# Side-chain replacements in a nanobody against a gammaproteobacterial toxin

The target, a toxin from Gammaproteobacteria: MSEYRLSEAAEQDLRDMYEFGFREFGELQADQFYNKLFDRIELMIDSPMLGKAADEIYPGLRRFEFTPYVVFYQIKDYGIYVLRLLRQSQIVKARHFETSLESDS

The starting nanobody, numbered sequentially along its chain: EVQLVESGGGQVETGGSLRLSCQASGSTSSIYFMAWFRQRPGKEREFVATIGWRTGDATYGSSVKGRFTISRDNAKSTVYLQMNSLKPEDTAVYYCYAGLKRGQSWGQGTQVTVSS

Predicted structure:
């Protein structure tokens, strides 16, 4: 339980988050918000059960709040796998996660 | 740590073209996306373009869409900005940015000057 990985969709979500934050609030706020997300992910690596189960959306899915976003993840042997970073106001459905599953290694 | 070094800036006439490069070094496997920003004289930094490192998918600021193209070469750990149909208002210091697995990195910038 010592690392995290992002799906391709989550990488896109992260990029969208930074671009939006930069446009709306400027460089300093966007950089600070990005760093705070990283800090929160580090906490979740150490204590992955702190988030809520979200099995009603997709089996094995978990989530934690990072306002105004929700981070959706799964617990893995290496730590956590982040599937999506979605705005709290979004209607979330199973299809948001089906193409984000980690490939077999 | 990732270090970013921009190159390709210079002076060009209105309507001309330049190609900027940004080479990343260090822990480049940690790059999630790359971007270009610019700072025009007397202005705050503004978004120019961004590209996903794995996907290659790009988005652009409204003032440059259709004129600028961002691209990447993962094997060389390099991102490019092809700037066509340049205007005097494109005069700025252009900065490379990398969003990383742990944190972010900014380049030191390269000057682009578009003369009328």
């Amino acid at each position: 339980m010592s690392e995290y990985r992002l799906s391709e969709a989550a990488e896109q979500d992260l990029r969208d988050m930074y671009e939006f934050g930069f446009r709306e609030f400027g460089e300093l706020q966007a950089d600070q918000f990005y760093n705070k997300l990283f800090d929160r992910i580090e906490l979740m690596i150490d204590s992955p059960m702190l988030g809520k189960a979200a099995d009603e959306i997709y089996p094995g899915l978990r989530r934690f709040e990072f306002t105004p976003y929700v981070v959706f993840y799964q617990i893995k042997d290496y730590g956590i796998y982040v599937l999506r970073l979605l705005r709290q106001s979004q209607i979330v459905k199973a299809r948001h996660f089906e193409t984000s599953l980690e490939s077999d290694s | 740590e990732v270090q970013l070094v921009e190159s390709g800036g210079g002076q060009v006439e209105t309507g001309g073209s330049l190609r900027l490069s940004c080479q990343a070094s260090g822990s480049t496997s940690s790059i999630y996306f790359m971007a270009w920003f610019r700072q025009r004289p007397g202005k705050e930094r503004e978004f120019v373009a961004t590209i996903g490192w794995r996907t290659g998918d790009a988005t652009y600021g409204s003032s440059v869409k259709g004129r600028f193209t961002i691209s990447r070469d993962n094997a060389k750990s390099t991102v490019y900005l092809q700037m066509n149909s340049l205007k005097p208002e494109d005069t700025a210091v252009y900065y490379c940015y990398a969003g990383l697995k742990r944190g972010q990195s900014w380049g030191q910038g390269t000057q682009v000057t578009v003369s009328s």

All structures and binding outcomes here are computed predictions, not measurements.

## Design 1: Lys32 and Arg99

The binder receives lysine in place of Tyr32 in CDR1 and arginine in place of Gly99 in CDR3. It is predicted to bind far worse than the starting nanobody, which remains the template for further replacements. No reliable complex emerges. Tyr32 rests against target Leu6, Glu11 and Leu14, while Gly99 grazes target Tyr34. Lysine may cover the leucines poorly, or arginine may lack room.

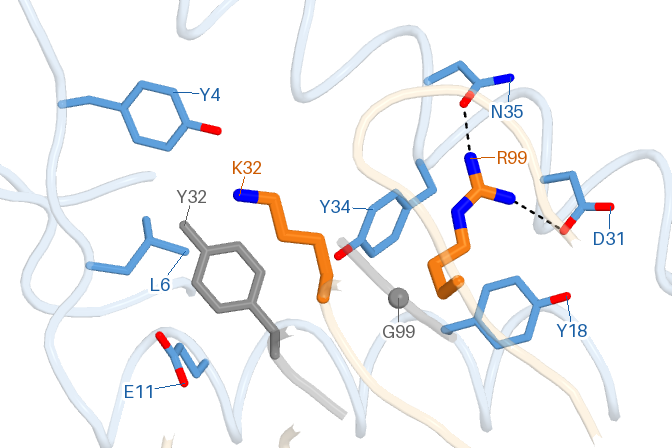
Lys32 and Arg99 near target Leu6, Glu11 and Tyr34, with old side chains gray, new ones orange and target residues blue. Dashes in these pictures mark polar contacts in a single prediction; only those that persist from model to model count as bonds in the text.

## Design 2: Gln57 and Val97

With glutamine in place of Asp57 in CDR2 and valine in place of Tyr97 in CDR3, the binder underperforms the template in silico. Position 57 keeps its backbone hydrogen bond to target Arg15. Valine, however, scarcely reaches target Tyr18, against which Tyr97 packs, and binder Trp106 loses its hydrogen bond to target Asp31. Reduced aromatic packing may contribute.

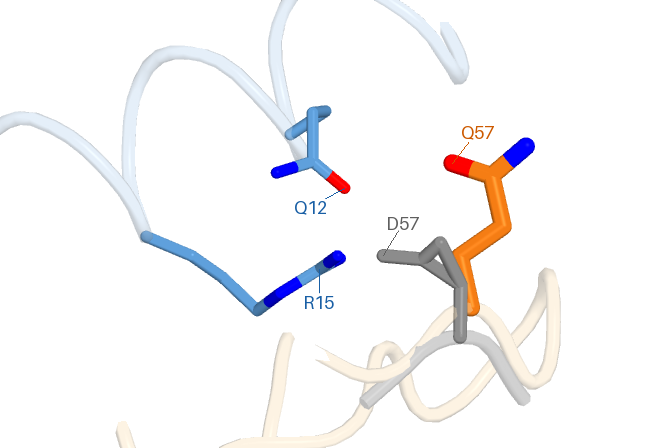
Glutamine in place of Asp57, with target Gln12 and Arg15.

## Design 3: His32, Ala51 and Phe100

Histidine in place of Tyr32, alanine in place of Ile51 and phenylalanine in place of Leu100 give a design inferior by the score. His32 keeps both target leucines covered and hydrogen-bonds to target Tyr4, but loses contact with Glu11. Position 51 stays peripheral, and position 100 retains its backbone hydrogen bond to target Tyr34. Binder Lys101 trades a backbone bond to target Tyr4 for a salt bridge with Glu3. These mixed changes offer no clear explanation.

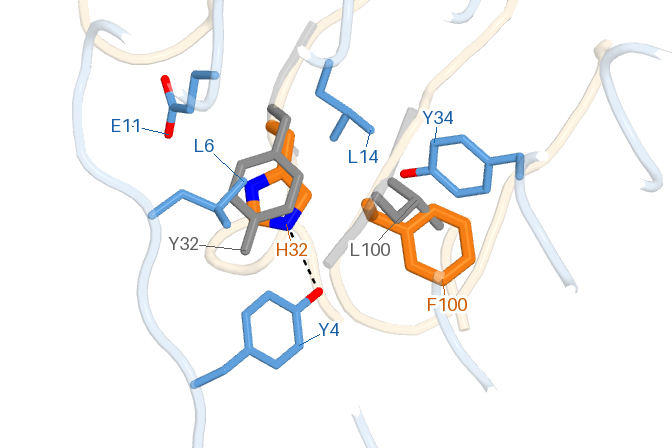
His32 and Phe100, with target Tyr4, Leu6, Glu11, Leu14 and Tyr34.

## Design 4: Phe32 and Glu102

Phenylalanine in place of Tyr32 is combined with glutamate in place of Arg102 in CDR3. The design is predicted to bind better and becomes the template. Phe32 preserves the tyrosine's contacts and adds target Tyr4, suggesting that this largely nonpolar patch suits a plain aromatic ring. Position 102 gives up a salt bridge with target Glu42 and lies against Phe38, while binder Lys101 gains a salt bridge with target Glu3. Either replacement could be responsible.

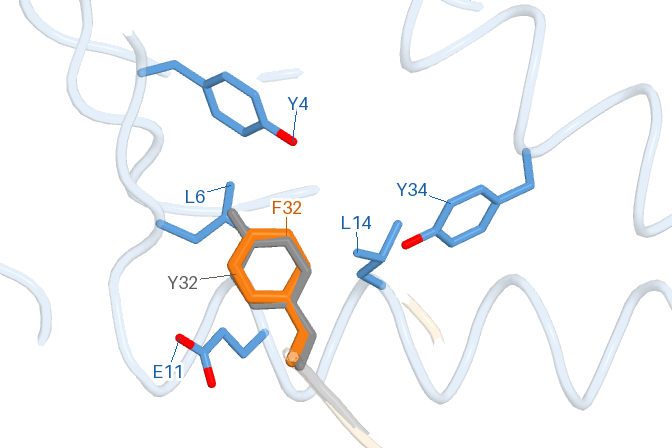
Phenylalanine in place of Tyr32, with target Tyr4, Leu6, Glu11, Leu14 and Tyr34.

## Design 5: Trp33, Leu51 and Leu99

This design has tryptophan in place of Phe33, leucine in place of Ile51 and leucine in place of Gly99. It is far inferior by the score, with no dependable binding arrangement. In the template, Phe33 of CDR1 nestles among target Leu14, Arg15, Tyr18 and Tyr34. Added bulk there, or at position 99 beside that same Tyr34, may crowd the interface.

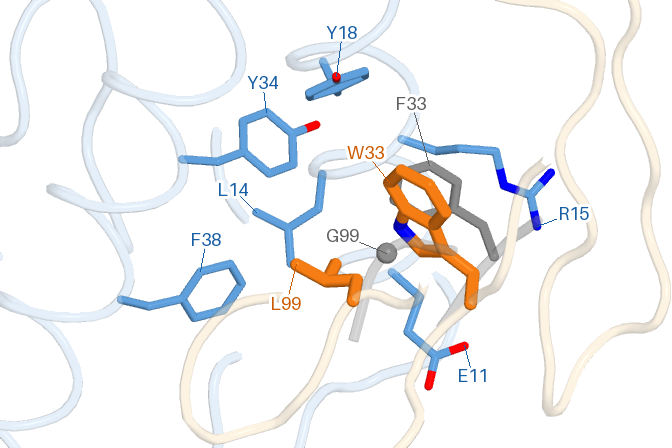
Trp33 and Leu99, with target Leu14, Arg15, Tyr18 and Tyr34.

## Design 6: Trp32 and Lys104

Given tryptophan in place of Phe32 and lysine in place of Gln104, the binder is predicted to bind far worse, and its placement becomes uncertain. Tryptophan may be too large for the patch Phe32 covers. Lysine may also fail to reproduce the hydrogen bonds from Gln104, in CDR3, to target Asn35 and the backbone of Asp31.

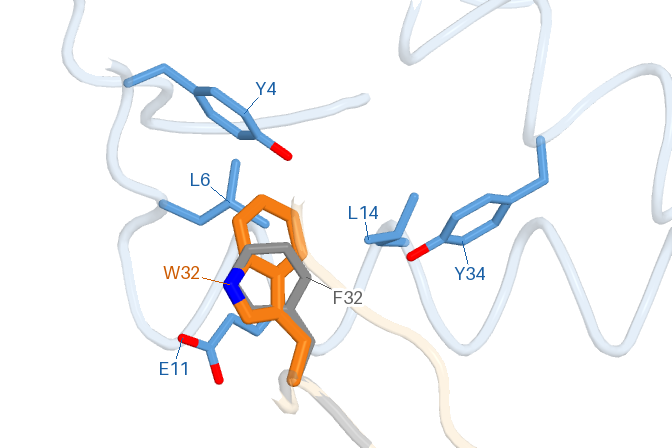
Tryptophan in place of Phe32, overlaid on the template's pose near target Tyr4, Leu6 and Leu14.

## Design 7: Leu33, Leu51 and His97

With leucine in place of Phe33, leucine in place of Ile51 and histidine in place of Tyr97, the design underperforms badly in silico. It has no trustworthy pose. Two binder rings that lean on target Tyr18 give way to smaller groups, which plausibly leaves that tyrosine poorly covered.

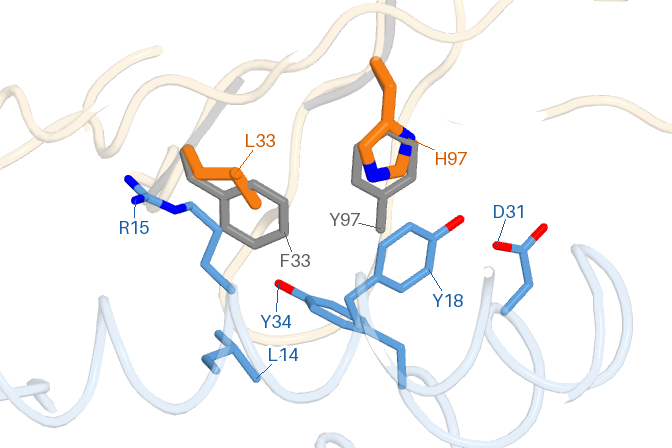
Leu33 and His97, overlaid on the template's pose near target Tyr18 and Tyr34.

## Design 8: Glu58, Tyr100 and Met101

The replacements are glutamate in place of Ala58, tyrosine in place of Leu100 and methionine in place of Lys101. Together they are predicted to bind worse. Ala58 only brushes target Arg15, Glu58 makes no lasting contact, and Tyr100 keeps the backbone bond to target Tyr34. Met101 still lies against target Tyr4 but loses a hydrogen bond to its backbone and the salt bridge with Glu3. The missing positive charge is a likely contributor.

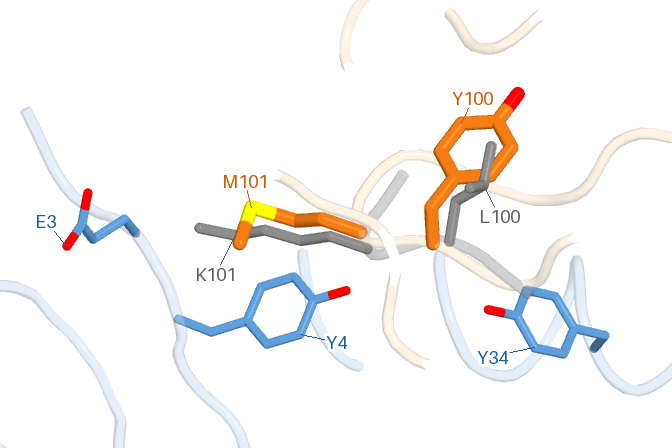
Met101 and Tyr100, with target Glu3, Tyr4 and Tyr34.

## Design 9: Ser50 and Ser100

A binder with serine in place of Thr50 in CDR2 and serine in place of Leu100 outperforms the template in silico, and both replacements are carried forward. Thr50 simply rests against target Arg15, whereas Ser50 also hydrogen-bonds to Arg15 and Glu19. A small hydroxyl side chain seems well suited to this charged pair. Binder Thr59 gains a hydrogen bond to Arg15 as binder Asp57 loses a salt bridge to it. Position 100 keeps its backbone bond.

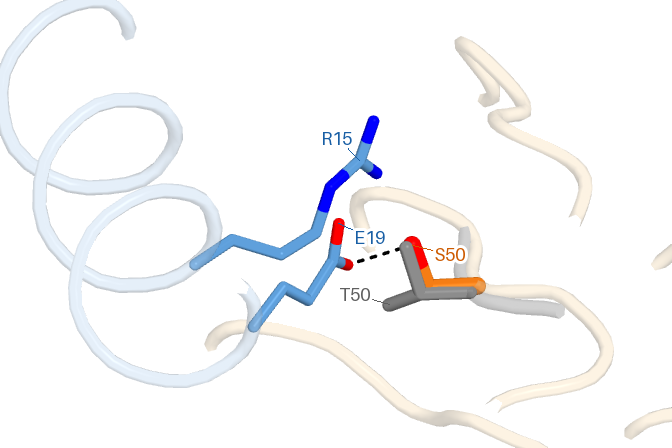
Serine in place of Thr50, with target Arg15 and Glu19.

## Design 10: Thr32 and Glu33

Threonine in place of Phe32 and glutamate in place of Phe33 leave the binder far inferior by the score, without a credible complex. Both rings covering target Leu14 disappear, and a carboxylate probably fits poorly among that leucine and the neighboring tyrosines.

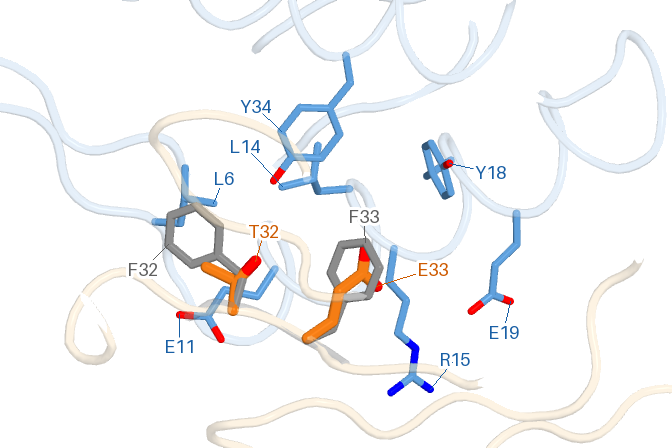
Thr32 and Glu33, overlaid on the template's pose near target Leu6, Leu14 and Tyr18.

## Design 11: Arg50 and Asn54

With arginine in place of Ser50 and asparagine in place of Arg54, the design is predicted to bind much worse. Its position on the toxin is unresolved. Arg54, in CDR2, forms a salt bridge with target Glu11, contacts Glu8 and hydrogen-bonds to the Leu6 backbone. Asparagine lacks its charge and reach, while Arg50 would put a bulky cation beside target Arg15.

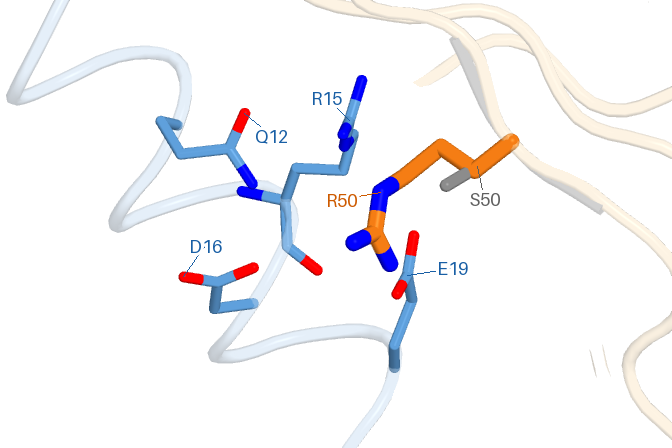
Arginine in place of Ser50, overlaid on the template's pose near target Arg15 and Glu19.

## Design 12: Lys33 and Leu50

Lysine in place of Phe33, paired with leucine in place of Ser50, underperforms by a wide margin in silico and yields no reliable pose. Lysine would bring charge into a mostly hydrophobic site, and leucine cannot make the serine's hydrogen bonds to target Arg15 and Glu19.

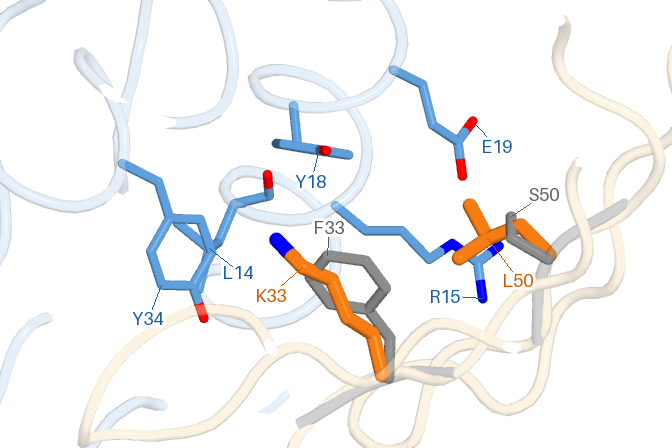
Lys33 and Leu50, overlaid on the template's pose near target Arg15, Tyr18 and Glu19.

## Design 13: Trp52 and His97

The binder takes tryptophan in place of Gly52 in CDR2 and histidine in place of Tyr97. It is far inferior by the score and cannot be placed with confidence. Gly52 sits just within reach of target Arg15, where an indole may not fit. Histidine may also be a poor substitute against target Tyr18.

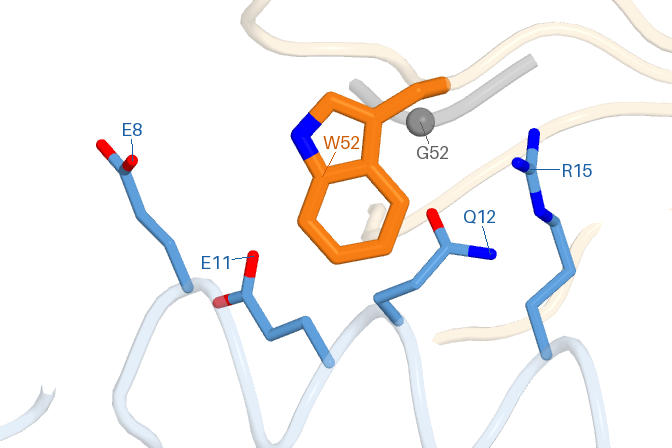
Tryptophan in place of Gly52, with target Glu8, Glu11, Gln12 and Arg15.

## Design 14: Glu54 and Arg103

Glutamate in place of Arg54 and arginine in place of Gly103 produce a design predicted to bind far worse. Glu54 loses the arginine's interactions and only skims target Glu11, consistent with repulsion between like charges. Arg103 adds merely glancing contacts with target Asn35 and Phe38. Binder Lys101 also loses its salt bridge, and binder Gln104 its bond to the target Asp31 backbone.

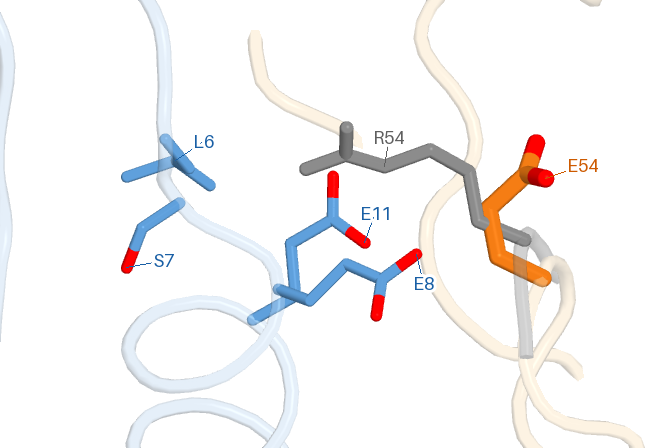
Glutamate in place of Arg54, with target Leu6, Ser7, Glu8 and Glu11.

## Design 15: Leu33, Lys50 and Ser52

With leucine in place of Phe33, lysine in place of Ser50 and serine in place of Gly52, the binder greatly underperforms in silico. No convincing complex forms. All three positions border target Arg15, so the lost ring or a lysine near that positive charge could be responsible.

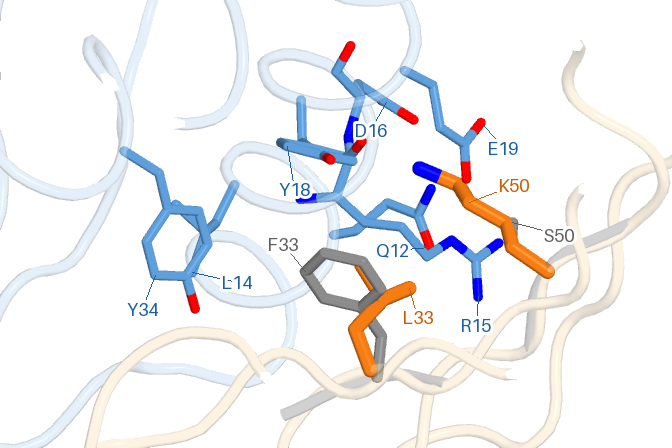
Leu33 and Lys50, overlaid on the template's pose near target Arg15, Tyr18 and Glu19.

## Design 16: Leu52, Leu100 and Pro104

This design has leucine in place of Gly52, leucine in place of Ser100 and proline in place of Gln104. It is superior by the score and becomes the template. Leu52 packs against target Gln12 and Arg15, apparently filling space that glycine leaves empty. Pro104 gives up the glutamine's hydrogen bonds but fits against target Asp31, Tyr34 and Asn35, and may stiffen CDR3. Leu100 keeps the backbone bond. Binder Asp57 regains its salt bridge with target Arg15, and binder Thr59 switches from Arg15 to Glu19. The benefit cannot be assigned to one replacement.

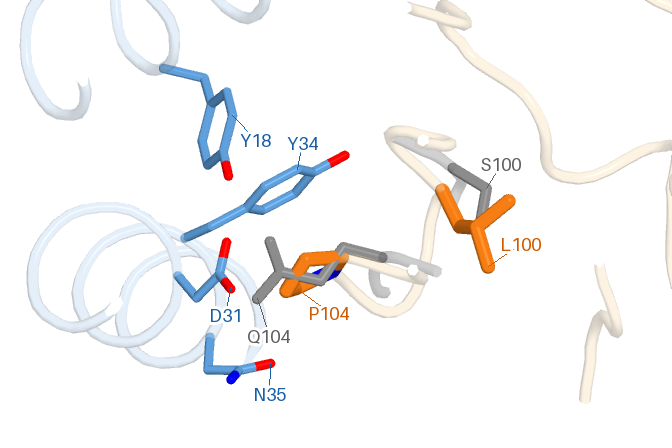
Pro104 and Leu100, with target Tyr18, Asp31, Tyr34 and Asn35.

## Design 17: Arg50 and His59

Arginine in place of Ser50, together with histidine in place of Thr59, is predicted to bind far worse and leaves the pose in doubt. Both original hydroxyl residues hydrogen-bond to target Glu19. Arginine could in principle pair with that glutamate, but its size and the nearby target Arg15 may prevent this.

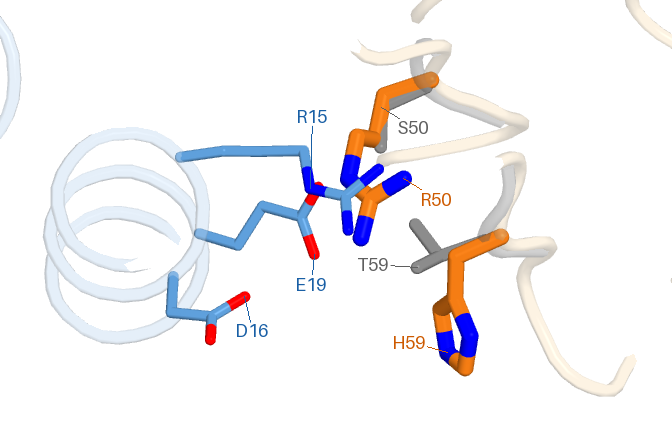
Arg50 and His59, overlaid on the template's pose near target Arg15, Asp16 and Glu19.

## Design 18: Ile33, Glu97 and Gln102

The binder receives isoleucine in place of Phe33, glutamate in place of Tyr97 and glutamine in place of Glu102. It proves far inferior by the score, with no dependable pose. Exchanging the residue against target Phe38 is conservative, so removing two rings from target Tyr18 seems the likelier cause.

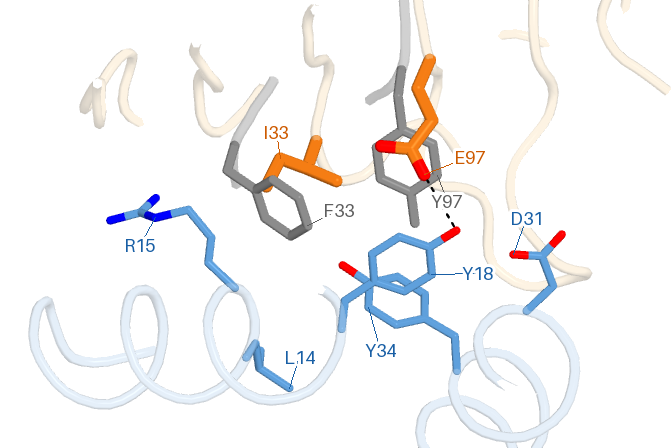
Ile33 and Glu97, with target Leu14, Arg15, Tyr18 and Tyr34.

## What the predictions favor

Design 16 is the best overall. It is predicted to bind far better than the starting nanobody, through a confidently modelled interface, and it carries Phe32, Ser50, Leu52, Glu102 and Pro104.

Its sequence: EVQLVESGGGQVETGGSLRLSCQASGSTSSIFFMAWFRQRPGKEREFVASILWRTGDATYGSSVKGRFTISRDNAKSTVYLQMNSLKPEDTAVYYCYAGLKEGPSWGQGTQVTVSS

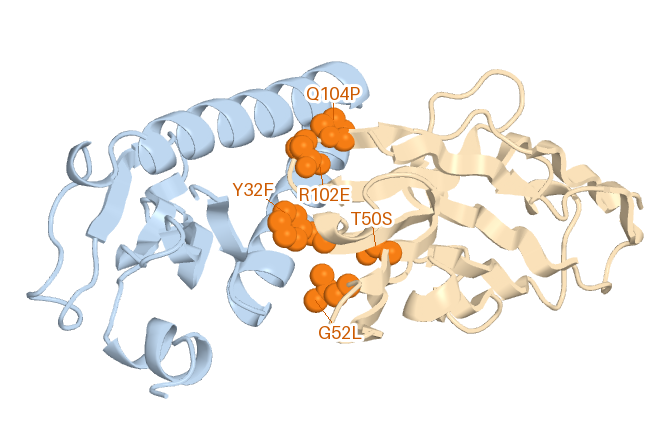
The final complex, with the target pale blue, the binder pale orange and side chains that differ from the start as orange spheres.

The predictions favor an aromatic core. Binder Phe32 covers target Tyr4, Leu6 and Leu14, while Phe33 and Tyr97 meet target Tyr18. Framework Phe37 and Trp106, never varied, extend this surface to target Phe22.

Around the core, the favored residues complement the target's charges: binder Arg45, Arg54 and Lys101 pair with target Glu27, Glu11 and Glu3, respectively, and binder Asp57 with target Arg15. Small hydroxyl residues at binder positions 50 and 59 suit target Glu19, leucine fits at 52, and proline is accommodated at 104. Position 100 bonds through its backbone with every side chain tried.

The predictions discourage replacing Phe33 or Tyr97, putting tryptophan or a polar nonaromatic residue at 32, adding bulk at 50 or 99, and removing the positive charge at 54 or 101. Because every design combines replacements, each of these preferences remains an inference.